# Minibinder variants against a MmcQ/YjbR family protein

The binder covers a largely helical surface of its target, a MmcQ/YjbR family DNA-binding protein from Rhodobacterales, where hydrophobic side chains lie among mostly acidic ones. All structures and effects on binding described here come from computation rather than experiment.

Target sequence: MTQALEDHAGSLPGAWMVVQWMGAHVFKVGPGQKAKVFAIFADKTGRVTLKCKDAETAAFLIEIGAAEKAPHLPRGGWAAFSLKDVDEADLKERIETSYDAVRATLTKAAQADIPAR

Starting binder, 93 residues: EEDEEEGGGSREEVEELLREVEEEIRRLKRARKGIIAIQLLKKMKRIMLKRLAGKRRRARREARRLIRRYKSFNRFPRRVRRLARKFKRIFRR

Each step makes one mutation in the parent sequence, meaning the best design so far.

## Step 1: L40I

Bearing the L40I substitution, the binder is predicted to bind less strongly. L40, in binder helix 2, rests against target F60, while the isoleucine variant cannot be placed reliably. The two side chains are equal in size, so shape probably matters here. L40 stays.

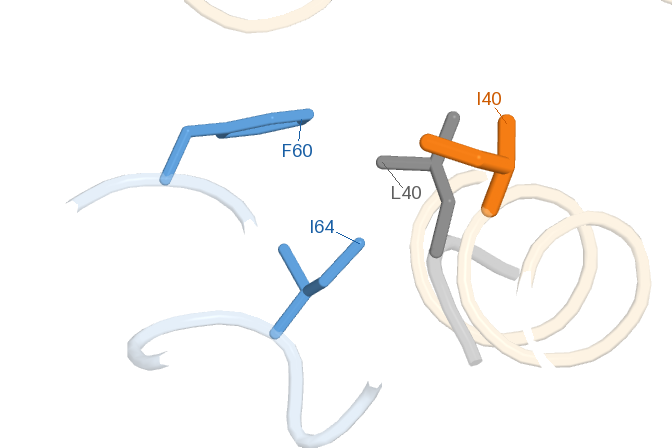
L40I beside target F60 and I64, with the old side chain gray, the new one orange and target residues blue. Only one of the repeated predictions is pictured each time, with dashes for its possible hydrogen bonds; the description keeps to bonds found in a majority of the models.

## Step 2: K33V

The mutation K33V is made, and the predicted outcome is a decline in binding. K33 lies in a binder loop and only grazes target D87. With valine, the model finds no dependable binding arrangement, a loss that so faint a contact does not explain. The parent sequence is kept.

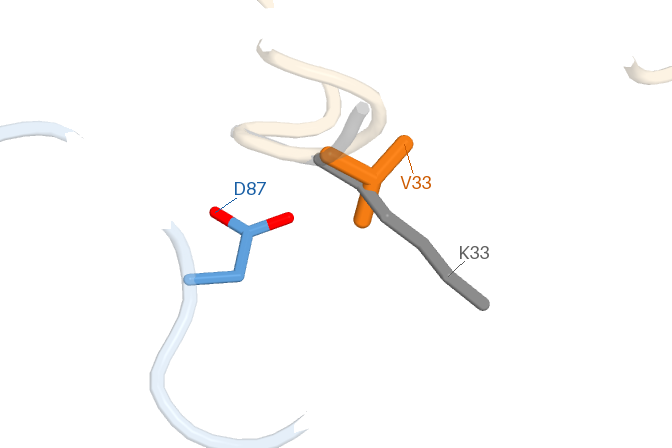
K33V near target D87, with the variant laid onto the earlier design's pose.

## Step 3: R65K

In the model, R65K seems inconsequential for binding. R65, in binder helix 3, forms a salt bridge with target E63. Lysine preserves it, and binder K43 adds another to the same glutamate. Either positive side chain appears to serve, and R65 is retained.

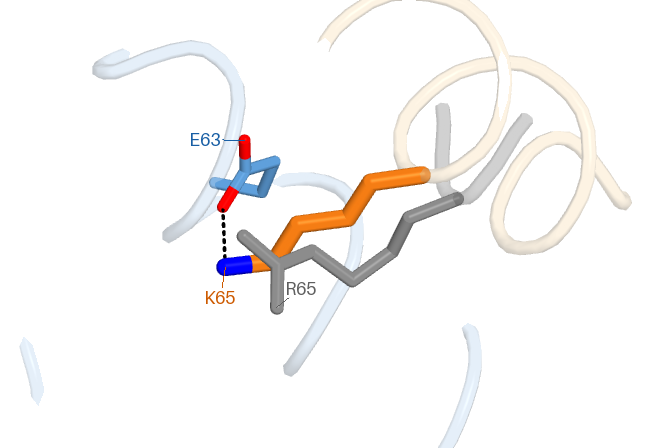
R65K next to target E63.

## Step 4: R75S

For R75S, the model expects binding to rise sharply. In its binder loop, R75 pairs with target E93 but also brings a positive charge close to target R94. Serine hydrogen bonds to E93 instead, and the gain plausibly comes from relieving that repulsion.

Elsewhere, binder I35 gains a backbone hydrogen bond to target D87, binder I36 meets target D90, and binder K43 forms a salt bridge with target E63. R75S is carried forward.

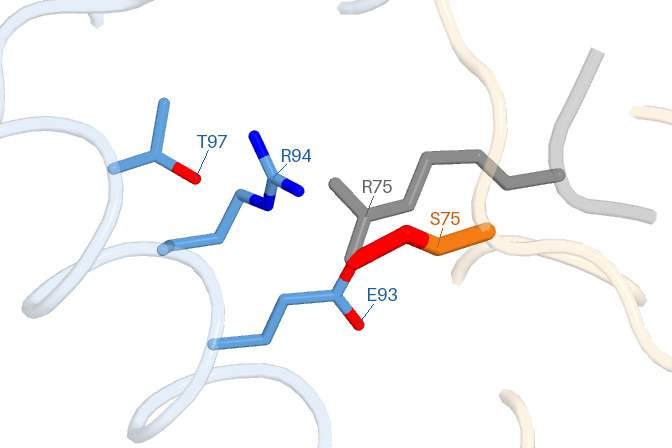
R75S with target E93, R94 and T97.

## Step 5: L40V

If the new parent sequence takes L40V, it is expected to bind far less strongly. Binder L40 now touches target F60 and I64, and the valine variant has no reliable pose. Valine may be too short to reach them and, like isoleucine, it branches close to the backbone, which suits a helix less well. L40 stays.

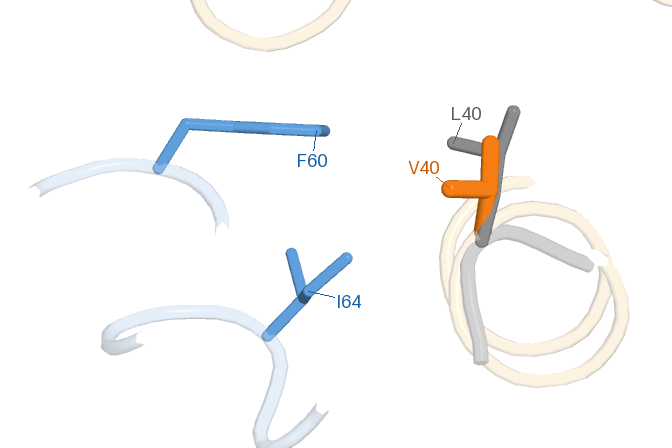
L40V facing target F60 and I64.

## Step 6: L66P

With the L66P substitution, the binder is predicted to bind much more weakly. L66 lies against target F60, whereas the variant's placement is uncertain. Proline lacks a backbone amide hydrogen and likely distorts binder helix 3, which also presents R65 and R69 to the target. The mutation is dropped.

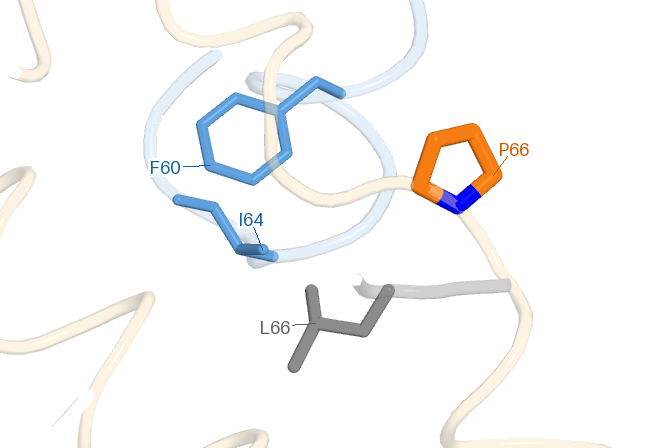
L66P near target F60 and I64, with the variant overlaid on the earlier design's pose.

## Step 7: K71R

The binder receives K71R, and the computed outcome is improved binding. The loop lysine has no consistent partner, but arginine lies against target T57 and F60, perhaps because its flat guanidinium group offers more reach and packing surface.

Nearby, binder N74 and S75 gain backbone hydrogen bonds to target E93, and S75 also hydrogen bonds to target D90. K71R joins the parent sequence.

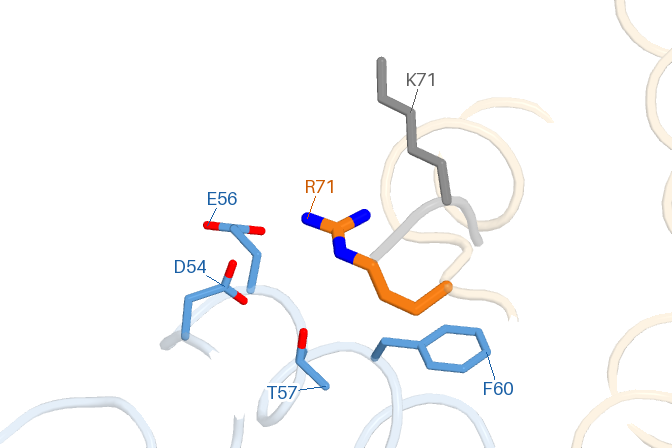
K71R with target D54, E56, T57 and F60.

## Step 8: I36Y

Placed in the parent sequence, I36Y seems highly unfavorable to predicted binding. I36, in binder helix 2, nestles among target L61, A66, V86, D90 and R94, with a backbone hydrogen bond to D90. The tyrosine variant yields no convincing complex, suggesting that the ring does not fit this enclosed spot. I36 is kept.

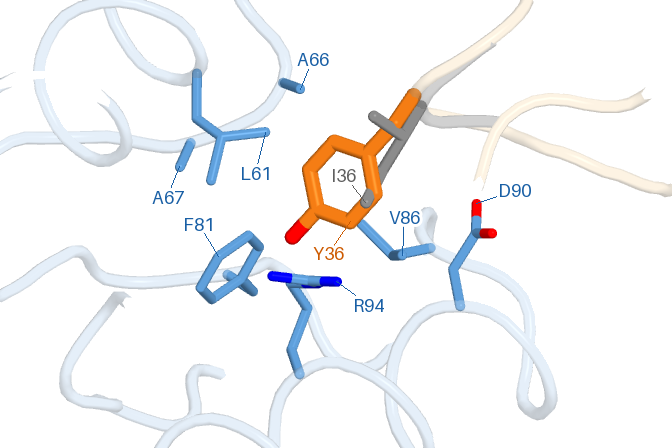
I36Y among target L61, A66, A67, F81, V86, D90 and R94, with the variant laid onto the earlier design's pose.

## Step 9: R71P

For R71P, the model expects binding to fall steeply. Proline removes the side chain that touches target T57 and F60, and the binder can no longer be positioned with confidence. Since lysine allows a bound pose without those contacts, proline probably also constrains the loop unfavorably. R71 remains.

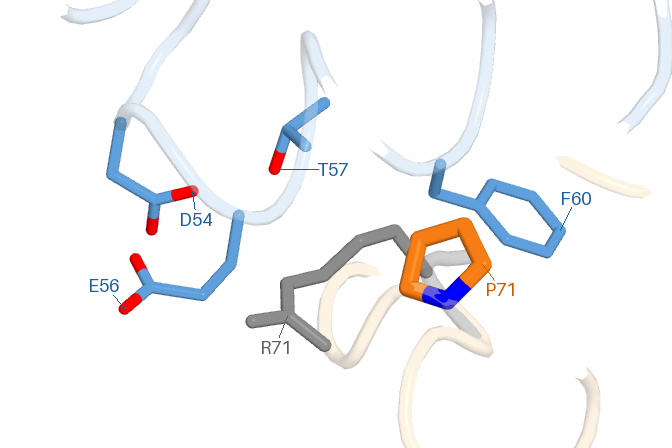
R71P with target D54, E56, T57 and F60.

## Step 10: F73W

If the binder carries F73W, it is predicted to bind far less strongly. Both rings reach from the binder loop to target T57, F60, L61 and R94. However, binder I35 loses its packing against target D87, and binder I36 loses both its contact with target L61 and its backbone hydrogen bond to target D90. The larger ring may push helix 2 out of position. F73 stays.

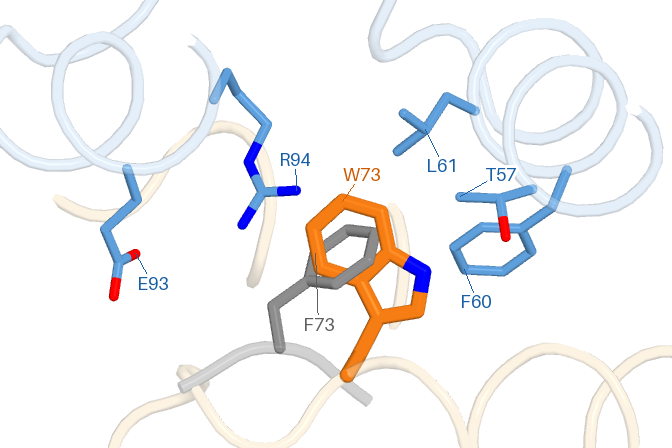
F73W among target T57, F60, L61, E93 and R94.

## Step 11: I36L

Bearing I36L, the binder has much weaker predicted binding. Isoleucine's fit against target L61, A66, V86, D90 and R94 gives way to an uncertain pose. As both tyrosine and the equally sized leucine fare badly, the site appears to favor isoleucine's particular shape. The parent sequence is unchanged.

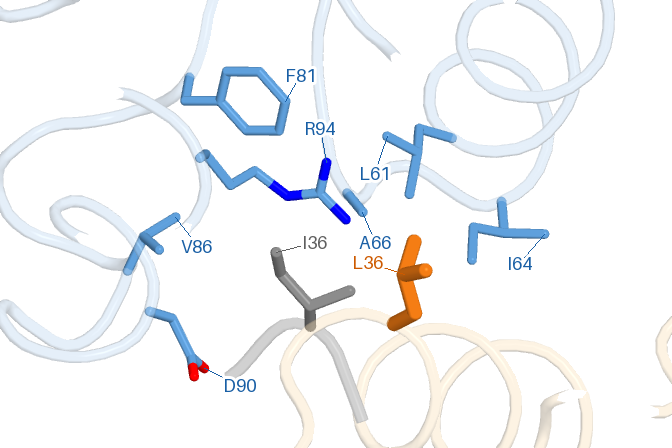
I36L among target L61, I64, A66, F81, V86, D90 and R94.

## Step 12: I35Y

The mutation I35Y is introduced, and the modelled result is better binding. I35, in binder helix 2, touches target D85, V86 and D87. Tyrosine keeps the packing against D85 and V86, along with the backbone hydrogen bonds to target D87 and D90.

Its broad ring may cover this target loop better, though no new contact accounts for the gain. I35Y is carried forward.

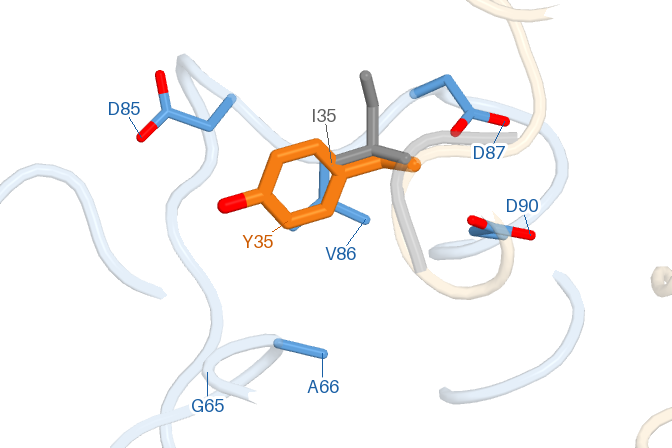
I35Y with target G65, A66, D85, V86, D87 and D90.

## Step 13: Q39N

Q39N appears to make little difference to predicted binding. From binder helix 2, either amide lies against target I64, G65 and A66. Binder Y35 gains contact with target A66, possibly offsetting losses: binder Y35 and I36 give up their backbone hydrogen bonds to target D90, and I36 parts from target R94. Q39 is retained.

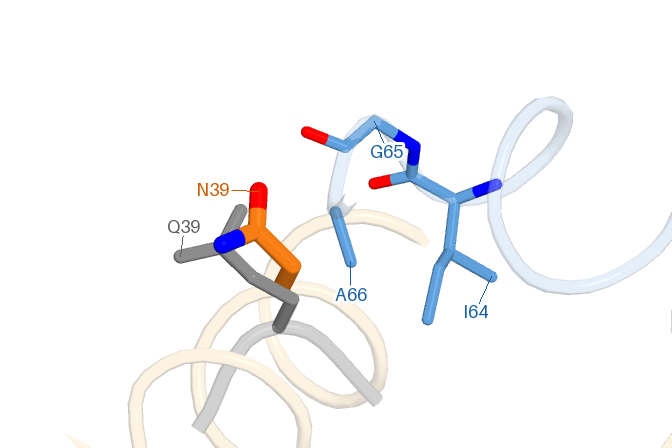
Q39N beside target I64, G65 and A66.

## Step 14: K33L

For K33L, the model expects binding to hold. Leucine, like lysine, only brushes target D87, so the positive charge seems dispensable. The earlier decline with valine may instead reflect how branching near the backbone affects this binder loop. K33 stays.

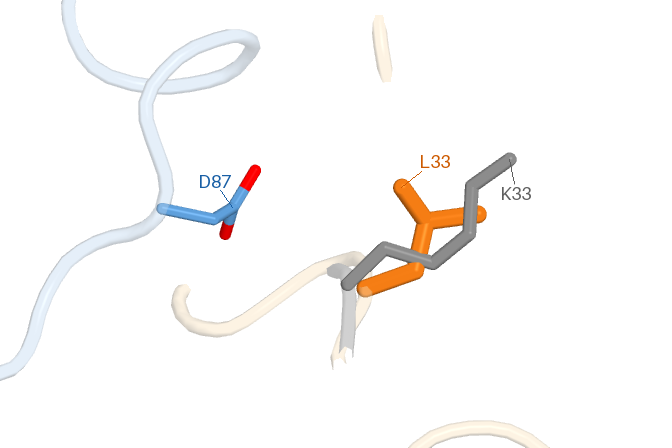
K33L near target D87.

## Step 15: Q39F

If Q39F is made, the binder is expected to bind much less strongly. Phenylalanine still meets target I64, G65 and A66, but backbone hydrogen bonds disappear between binder G34 and target D87, and between binder Y35 and I36 and target D90. The bulky ring may lift the start of helix 2 off the surface. The mutation is dropped.

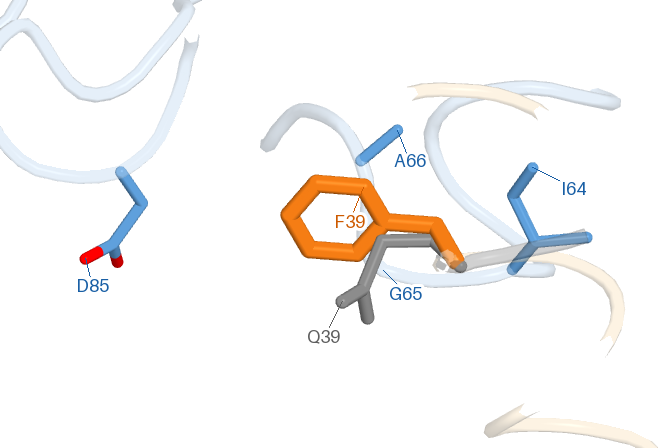
Q39F with target I64, G65, A66 and D85.

## Step 16: S75M

With S75M, the binder is predicted to bind about as strongly as before. Methionine trades serine's hydrogen bonds to target D90 and E93 for hydrophobic contact with target F60 and L61. Binder S72 also reaches F60, while binder L66 and Y70 leave it and binder K43 parts from target I64.

That two such different neutral residues perform alike supports the inference that arginine's charge is a liability here. S75 remains.

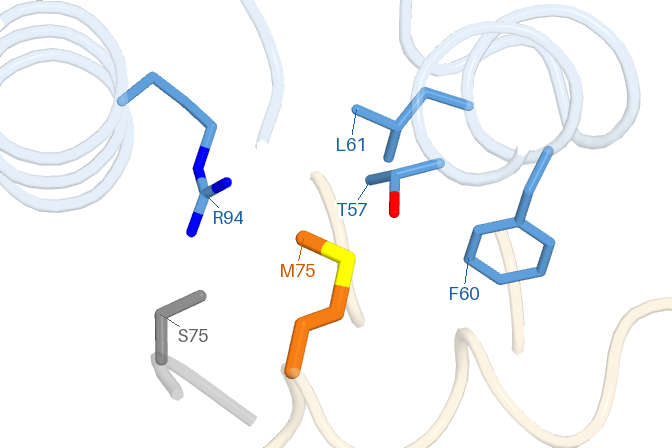
S75M with target T57, F60, L61 and R94, with the old binder laid onto the new pose.

## The best design

The best design carries I35Y/K71R/R75S. It is predicted to bind far better than the starting binder, and its interface is modelled with confidence.

Final sequence: EEDEEEGGGSREEVEELLREVEEEIRRLKRARKGYIAIQLLKKMKRIMLKRLAGKRRRARREARRLIRRYRSFNSFPRRVRRLARKFKRIFRR

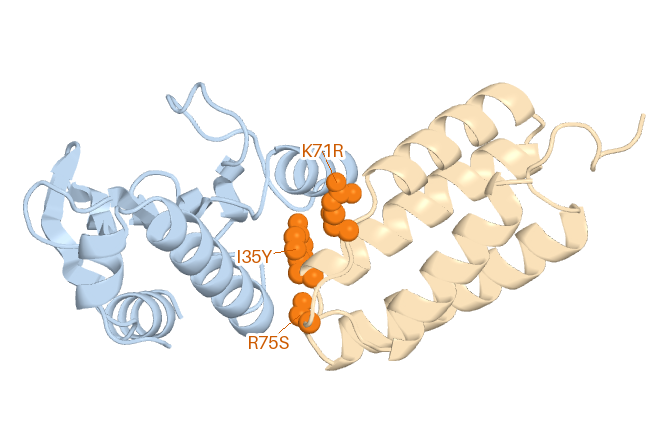
The whole final complex, with the target pale blue, the binder pale orange and the I35Y/K71R/R75S side chains as orange spheres.

## What this target wants from a binder

The predictions favor surrounding target F60 with binder L40, L66, R69, Y70, R71 and F73, a mix of aliphatic, aromatic and long arginine side chains. Beside this cluster, target E63 takes positive partners at binder positions 65 and 69, with lysine serving as well as arginine at 65.

Around the start of binder helix 2, they favor tyrosine at 35, isoleucine at 36 and a modestly sized amide at 39, with the backbone of residues 34 to 36 hydrogen bonding to target D87 and D90. Binder position 75 does better with a neutral residue, either serine for hydrogen bonds or methionine for packing.

In the binder, the predictions argue against arginine at 75, proline at 66 or 71, valine at 33, and added aromatic bulk at 36, 39 or 73. Even conservative swaps are costly at 36 and 40, where side chain shape appears to matter as well as hydrophobicity.